User: The target is a DNA-binding protein from Alphaproteobacteria, and the binder is a nanobody. Both are numbered sequentially along the chain.
Target sequence: MTRSEKAKQVRARLRAAGVQIKEVALELGVESSLVYGVLSGRLKGARGDSRRVAVRLGLVEERPLAERMSEALGRA
Starting nanobody: QVQLQESGGGLVQAGGSLRLSCAASGSLSLILTMGWYRQAPGKQRELVAAIRIGGSTKYANSVKGRFTISRDNAANTVYLQMNSLKPEDTAVYYCNVNTLLIGSSDGNYWGQGTQVTVSS

Predicted starting complex, target first:
């Protein structure tokens, strides 16, 4: 499933549950614009709050710590 | 997946109180709604109370003013304080958790139910 398809499912699930983006933003401690940006794909969710939001929305998977550290070390 | 652990049901005299608890654990994404439904013999399952991700609440008209739903977000636990209980409140009470889970049928999880019996 592509990220775009996942984002469509997220929006559909929020609509079906009657959940507004501002409620998601309040729960996650971020501005609504950040949630919109992550859902639209304008924000890739590579790091920081945008990554945390992307992971919590199910748009990207949380990679195991060992895999992330191995990739970082291998670049050196 | 999500596991739900319910507690707090039992037998109580009319006018009494009970507090139901439901703790959600497991592979949790964003929880959108937590709540309680009930089903009495011969009736359809009905919403009793729900609390949404933003903290807003909804109650069945028959329980307004008597029941209070609350949530401990750190513990992913929902509570139902049931005061001024009536024999008509006798039912099996089911915890319901709706999560933002992509790739599942609907992200909807149900407890096994706990019996509440209110004697006159």
């Amino acid at each position: 499933m592509t990220r775009s398809e996942k984002a469509k499912q997220v929006r559909a699930r929020l609509r079906a549950a009657g959940v507004q983006i501002k409620e998601v933003a309040l729960e996650l401690g971020v501005e609504s614009s950040l949630v919109y940006g992550v859902l639209s794909g304008r924000l890739k969710g590579a790091r920081g709050d945008s990554r945390r939001v992307a992971v919590r929305l199910g748009l990207v998977e949380e990679r195991p710590l060992a895999e992330r550290m191995s990739e970082a070390l291998g670049r050196a | 997946q999500v596991q739900l652990q319910e507690s707090g049901g039992g037998l109580v005299q009319a006018g009494g109180s009970l507090r139901l608890s439901c703790a959600a654990s497991g592979s949790l994404s964003l929880i959108l709604t937590m709540g309680w439904y009930r089903q009495a013999p011969g009736k359809q399952r009905e919403l009793v109370a729900a609390i949404r991700i933003g903290g807003s609440t909804k109650y069945a008209n028959s329980v307004k003013g008597r029941f209070t739903i609350s949530r401990d977000n750190a513990a992913n636990t929902v509570y139902l304080q049931m005061n001024s209980l009536k024999p008509e409140d006798t039912a099996v009470y089911y915890c319901n958790v709706n999560t933002l889970l992509i790739g599942s049928s609907d992200g909807n999880y149900w407890g096994q139910g706990t019996q509440v019996t209110v004697s006159s």

Model: The structures are computer models, and each change in binding is a model's judgement of a predicted interface, not a measurement.

User: The first round is R52K, in CDR2. What does swapping one positive side chain for another do?

Model: Predicted binding is improved, so R52K is carried forward. Arg52 of the binder hydrogen-bonds through its side chain to the backbone of target Ala17 and Gly18, and forms a salt bridge with target Glu23. Lys52 keeps the Gly18 bond and the salt bridge, gives up Ala17, and lies against target Val19. The positive charge opposite Glu23 is preserved, and lysine may simply suit this spot better, though the contacts alone don't prove it.

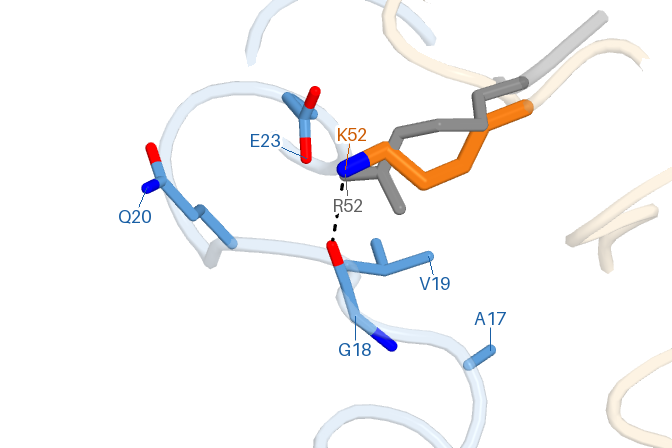
R52K in close-up, with the old side chain gray, the new one orange, and target residues including Ala17, Gly18, Val19 and Glu23 blue. The close-ups each come from a single predicted structure, whose polar contacts are dashed; the text goes by what most predictions agree on, which may be fewer bonds.

User: Next is S29G, in CDR1. Ser29's backbone hydrogen-bonds to target Arg56. Does glycine keep that?

Model: It doesn't, yet predicted binding is improved again, and the incumbent now carries Gly29 as well as Lys52. Gly29 has no steady contact with the target, and some packing by binder Leu30, Leu32 and Lys52 disappears too. The contacts don't explain this gain.

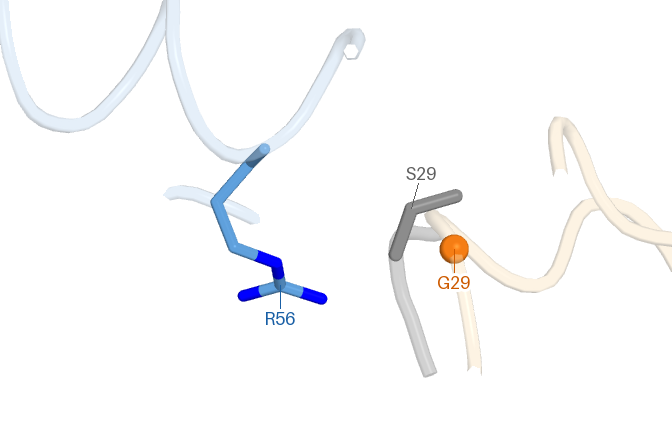
S29G in close-up, with target Arg56.

User: T99G moves to CDR3, where the backbone of Thr99 hydrogen-bonds to target Arg13. What happens when the side chain is removed?

Model: The mutation leaves predicted binding reduced, and the incumbent keeps Thr99. Gly99 still makes the Arg13 bond, as a backbone contact can. Leu30 even gains contacts with target Val24 and Arg56, but Lys52 loses its salt bridge with Glu23. Glycine is more flexible than threonine, so a looser loop is one possible cause.

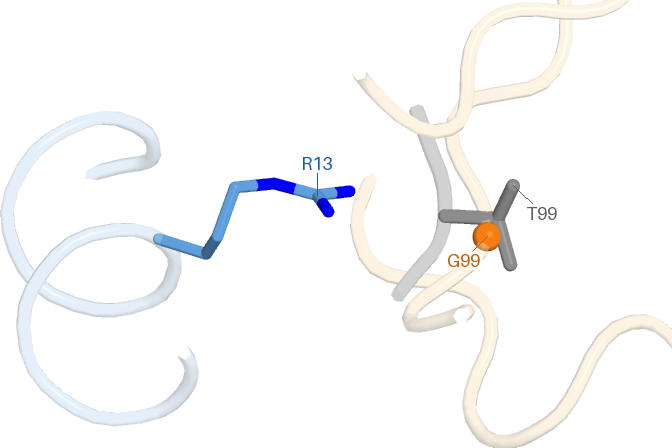
T99G in close-up, with target Arg13.

User: Leu100, also in CDR3, sits against target Val10, Arg13 and Leu57. What does L100Y do?

Model: Predicted binding is greatly reduced, so Leu100 stays. Tyr100 still reaches Val10 and Arg13 but loses Leu57, and binder Asn73 drops its hydrogen bond to target Glu27. New packing by Lys52 and Ile53 doesn't compensate. The likely trouble is a bulkier, more polar side chain in a place that suits leucine.

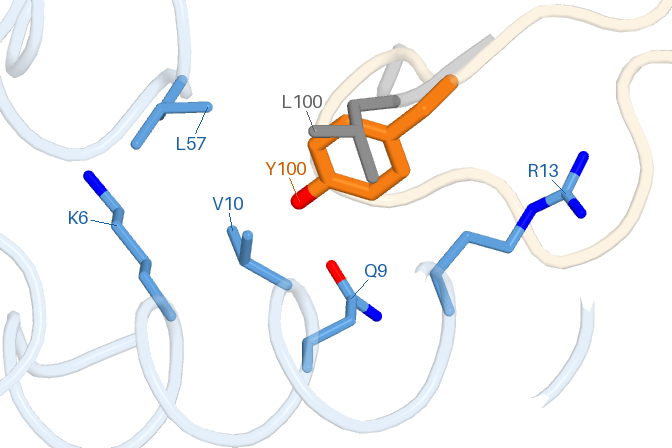
L100Y in close-up, with target Val10, Arg13 and Leu57 among the residues drawn.

User: L100F offers a ring without the hydroxyl. Is that enough?

Model: No: predicted binding is reduced, though less severely than with tyrosine, and the mutation is dropped. Phe100 touches target Gln9, Val10 and Arg13, but again not Leu57. Binder Leu32 also loses target Leu14 and Ala17, and the Asn73 bond to Glu27 goes. Removing the hydroxyl leaves the ring's bulk, which probably still fits poorly.

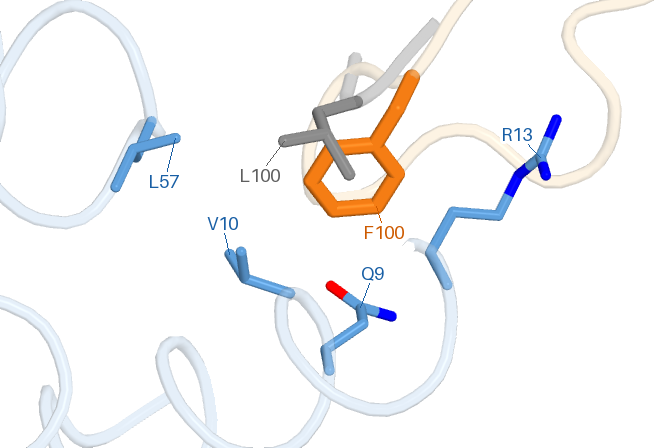
L100F in close-up, with target Gln9, Val10, Arg13 and Leu57.

User: L32V shortens a CDR1 side chain that rests on target Leu14 and Ala17. How much does that small trim matter?

Model: A great deal, since predicted binding is far lower and the incumbent retains Leu32. Val32 makes only faint contact with target Ala17 and Val19, and Leu14 is out of the picture. Valine is still greasy but shorter, so it probably fails to fill the space leucine occupies.

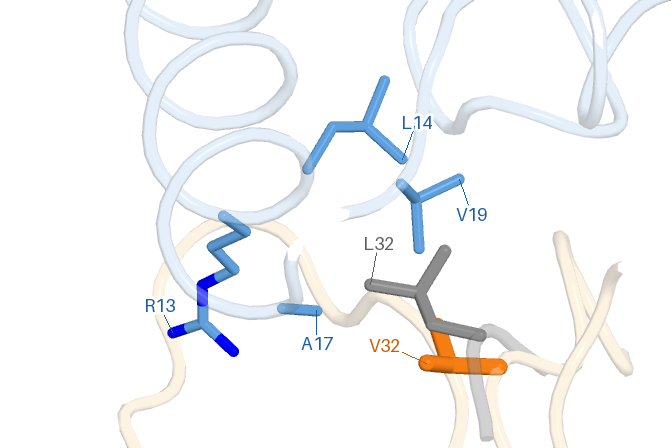
L32V in close-up, with target Arg13, Leu14, Ala17 and Val19.

User: Asn98, in CDR3, only grazes target Arg13 and Ala17. Does the large aromatic in N98W make more of the position?

Model: It makes more contact, but predicted binding is reduced and Asn98 remains. Trp98 lies against target Ala16 and Ala17, Leu32 picks up Arg13, and the backbone of Ser105 bonds to Arg13. Against that, the Thr99 backbone bond to Arg13 is lost. Tryptophan's size may disturb the loop around it.

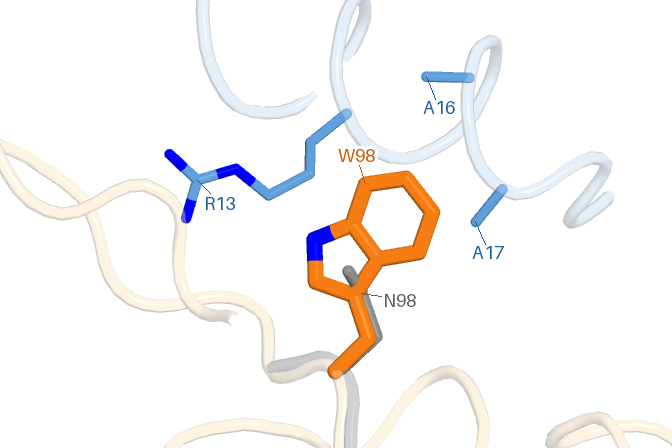
N98W in close-up, with target Arg13, Ala16 and Ala17.

User: Back at Leu100, this round tries L100W, the largest side chain of all. What is the result?

Model: Predicted binding is again greatly reduced, and leucine holds its place in the incumbent. Trp100 keeps target Val10 and Arg13 but misses Leu57. Leu32 loses Leu14 and Ala17, and Asn73 loses Glu27. Three aromatics at this position now share the loss of Leu57, which fits the idea that they are too bulky here.

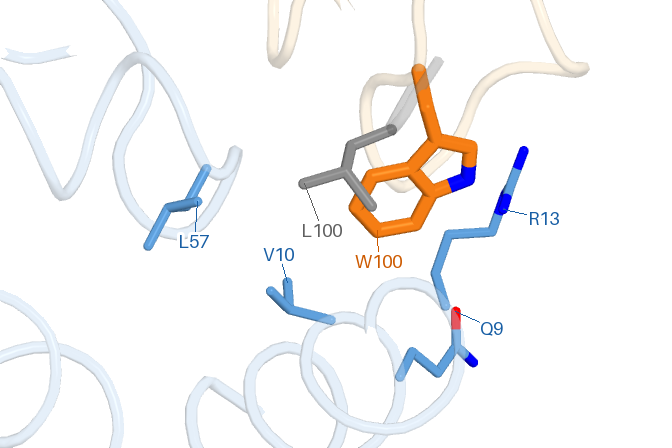
L100W in close-up, with target Gln9, Val10, Arg13 and Leu57.

User: Leu30, in CDR1, has light contact with target Val24, Leu28, Arg56 and Leu57. What about L30V?

Model: This one costs a lot, with predicted binding far below the incumbent's, so it isn't kept. Val30 itself packs against Val24 and Leu28, and the backbone of Gly29 gains a bond to Arg56. The losses lie elsewhere: Leu32 leaves Leu14, Lys52 loses its salt bridge with Glu23, and Asn73 loses Glu27. The shorter side chain may let the binder settle differently.

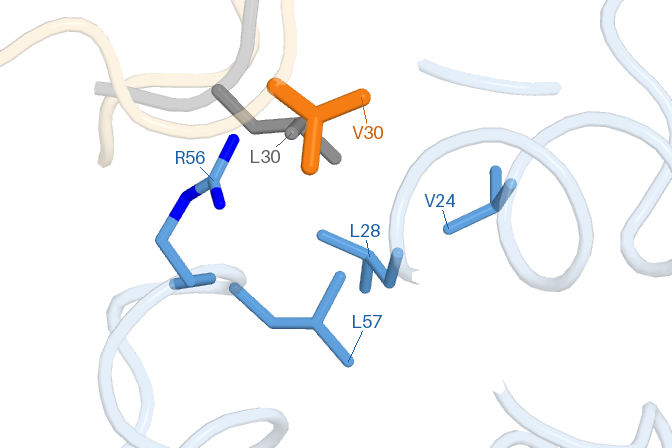
L30V in close-up, with target Val24, Leu28, Arg56 and Leu57.

User: L30N puts a polar side chain at the same place. Can hydrogen bonds stand in for the leucine?

Model: Not according to the model, which has predicted binding strongly reduced; Leu30 stays. Asn30 does bond to target Arg56, to both its backbone and its side chain, and Gly54 of the binder adds a backbone bond to Glu27. But contact with Val24, Leu28 and Leu57 is gone. Losing greasy contact there probably outweighs the new polar ones.

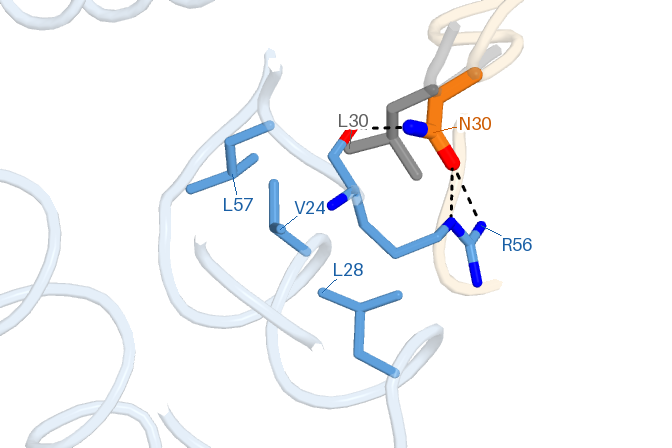
L30N in close-up, with target Val24, Leu28, Arg56 and Leu57.

User: K52P targets the lysine brought in by the first round. What does proline do there?

Model: It leaves predicted binding sharply reduced, and Lys52 is retained. Lysine's bond to the Gly18 backbone and its salt bridge with Glu23 both vanish, leaving Pro52 just brushing target Ala17. Proline's side chain has neither charge nor hydrogen-bonding ability, so it can replace neither contact.

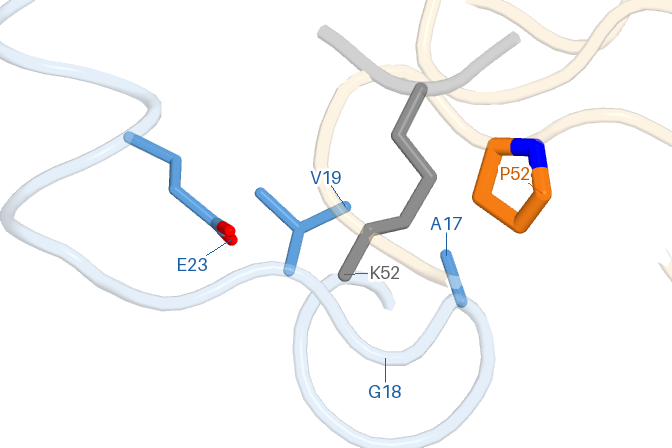
K52P in close-up, with target Ala17, Gly18, Val19 and Glu23.

User: Asp106, near the end of CDR3, lightly touches target Arg13. Does D106V change much?

Model: Predicted binding is reduced, so Asp106 is kept. Val106 has no steady contact with the target, and Thr99 loses its backbone bond to Arg13. Asp106 carries a negative charge near a positive arginine, and giving that up is a plausible part of the cost.

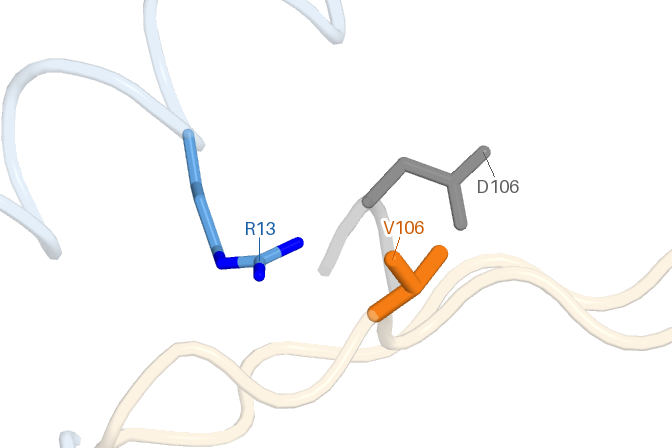
D106V in close-up, with target Arg13.

User: N98Y returns to Asn98 with another aromatic. How does tyrosine fare?

Model: It gives improved predicted binding and joins Lys52 and Gly29 in the incumbent. Tyr98 lies against target Arg13, Ala16 and Ala17, where Asn98 made only light contact. Leu32 gains Arg13 and Val19, and Ile102 gains Arg13. An aromatic ring can stack favorably with arginine, and tyrosine is smaller than the tryptophan tried earlier.

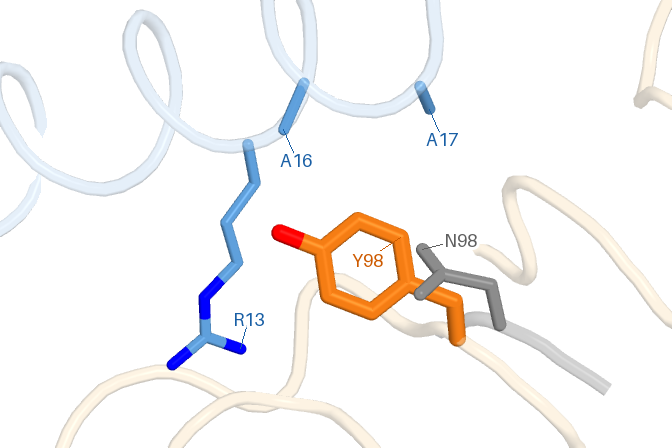
N98Y in close-up, with target Arg13, Ala16 and Ala17.

User: Ile102, in CDR3, covers target Lys6, Gln9, Val10, Arg13 and Gly58. What remains after I102A?

Model: Less, and predicted binding is reduced, so Ile102 stays. Ala102 touches only Lys6 and Gly58, with a new backbone-to-backbone bond to Leu57. Gly103 gains a backbone bond to Gln9, but Leu100 shifts from Arg13 to Leu14. Alanine is probably too small to cover the surface that isoleucine does.

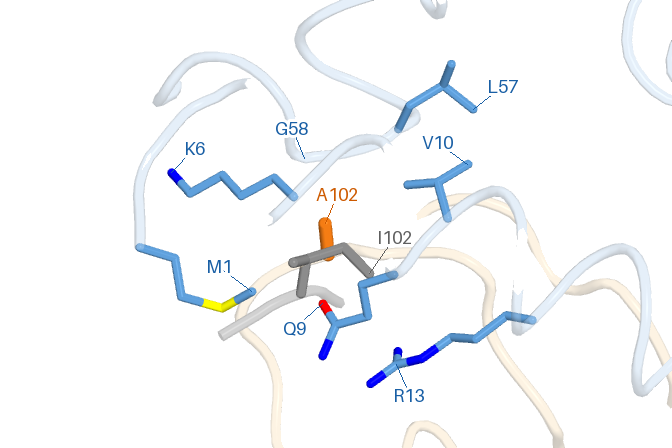
I102A in close-up, with target residues including Lys6, Gln9, Val10, Arg13 and Gly58.

User: G29S puts serine back at position 29, now with Tyr98 present. Does that undo the earlier gain?

Model: No, predicted binding is improved, and Ser29 enters the incumbent. Ser29 only skims target Val55, Arg56 and Gly58. The clearer change is next door, where Leu28 now packs on Val55 and Glu62 and makes a backbone bond to Arg56. Since the opposite swap also helped earlier, the value of this position seems to depend on the rest of the design.

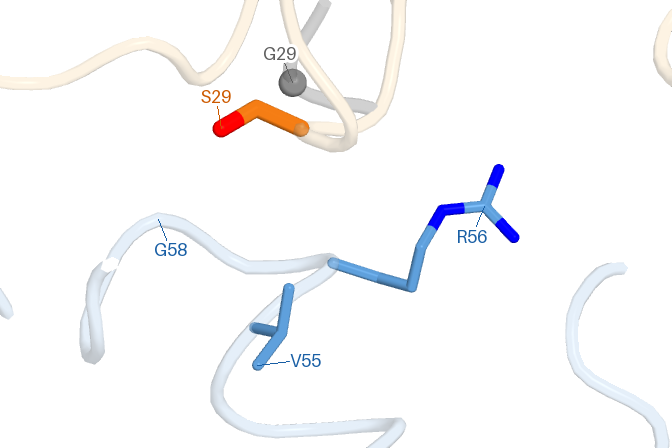
G29S in close-up, with target Val55, Arg56 and Gly58.

User: Leu30 now rests on target Leu28 and Arg56, with a backbone-to-backbone bond to Arg56. What does the larger L30F do?

Model: Predicted binding is greatly reduced, and leucine is kept once more. Phe30 reaches more of the target, namely Val24, Glu27, Leu28 and Arg56, but its backbone bond goes. Binder Leu28 also loses Val55, Arg56 and Glu62. The added bulk may push the neighboring loop away.

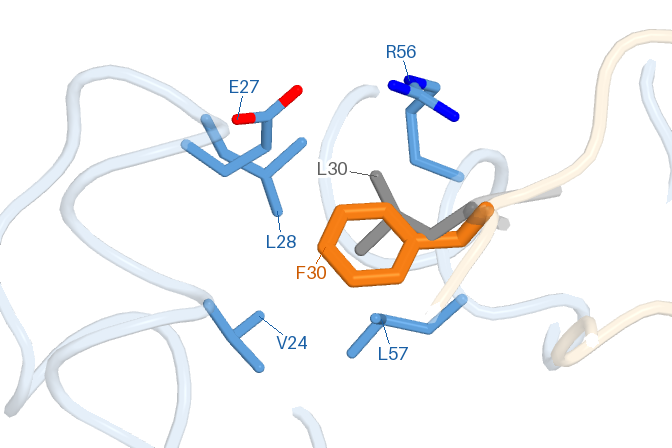
L30F in close-up, with target Val24, Glu27, Leu28, Arg56 and Leu57.

User: L28Q tests that neighbor, binder Leu28, directly. Does it need to be greasy?

Model: Apparently not, as predicted binding is essentially unchanged; the incumbent still keeps leucine. Gln28 retains the backbone bond to Arg56 and the contact with Glu62, losing only Val55. That one greasy contact seems to count for little at this edge.

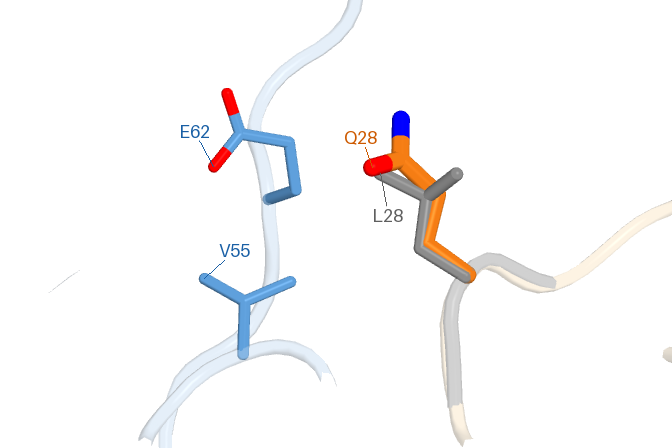
L28Q in close-up, with target Val55 and Glu62.

User: Tyr98 rests on target Arg13 and Ala17. Can the flexible, greasy side chain in Y98M do the same job?

Model: It can't, by this prediction: binding is far weaker, and Tyr98 remains. Met98 keeps Ala17 but loses Arg13, and Leu28 loses all its contacts with Val55, Arg56 and Glu62. New contacts from Ile102 to Met1 and Gly103 to Gln9 don't make up for it. Methionine has no aromatic ring to set against the arginine.

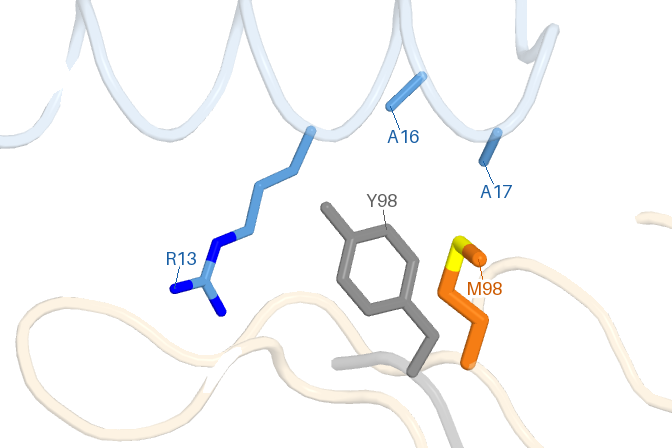
Y98M in close-up, with target Arg13, Ala16 and Ala17.

User: And Y98R, which brings a long, charged side chain to the same spot?

Model: The drop in predicted binding is large here too, and the incumbent stands. Arg98 makes only weak contact with Ala16 and Ala17 and none with Arg13, while Leu28 again loses its three partners. Two positive charges tend to repel, so a second arginine is a poor match for Arg13.

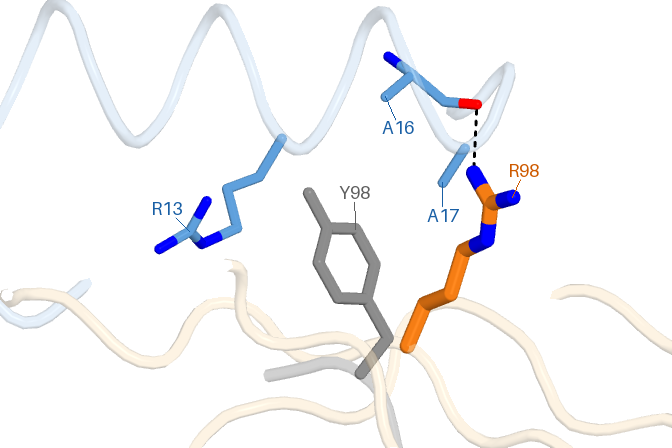
Y98R in close-up, with target Arg13, Ala16 and Ala17.

User: Which design is best overall, then, and how far has it come?

Model: The best is the incumbent from the G29S round. With serine restored at position 29, it differs from the start only by Lys52 and Tyr98, yet its predicted binding is far better.
Final nanobody: QVQLQESGGGLVQAGGSLRLSCAASGSLSLILTMGWYRQAPGKQRELVAAIKIGGSTKYANSVKGRFTISRDNAANTVYLQMNSLKPEDTAVYYCNVYTLLIGSSDGNYWGQGTQVTVSS

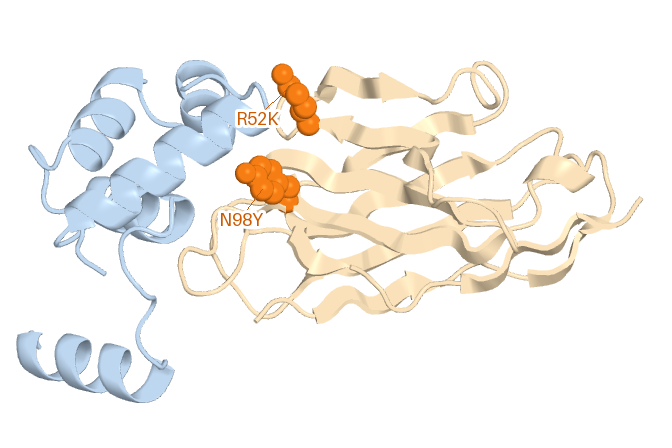
The whole final complex, with the target pale blue, the binder pale orange, and the side chains that differ from the start, Lys52 and Tyr98, as orange spheres.

User: What does this target want from a binder?

Model: The predictions favor a greasy core ringed by a few well-placed polar contacts. Leu30, Leu32 and Leu100 carry much of that core, against target residues such as Leu14, Leu28 and Leu57. Position 100 favors leucine over all three aromatics, position 32 favors it over valine, and position 30 over a shorter, a polar and a larger side chain. Ile102 also needs its size, since alanine covers less.

Target Arg13 is the hub for CDR3. It favors tyrosine at position 98; methionine, arginine, asparagine and tryptophan all do worse, though asparagine and tryptophan were compared in an earlier version of the design. Thr99 and Asp106 are worth keeping nearby, though why threonine beats glycine is less certain.

At position 52, a positive side chain suits the Gly18 backbone and nearby Glu23, with lysine ahead of arginine and proline a poor choice. Position 28 tolerates glutamine as well as leucine. Position 29 offers no fixed rule, because serine and glycine each help in a different setting.

What to avoid is bulk at 30 or 100, trimming at 30, 32 or 102, and extra positive charge beside Arg13. New contacts alone are a poor guide: several mutations here gain some and still lose predicted binding.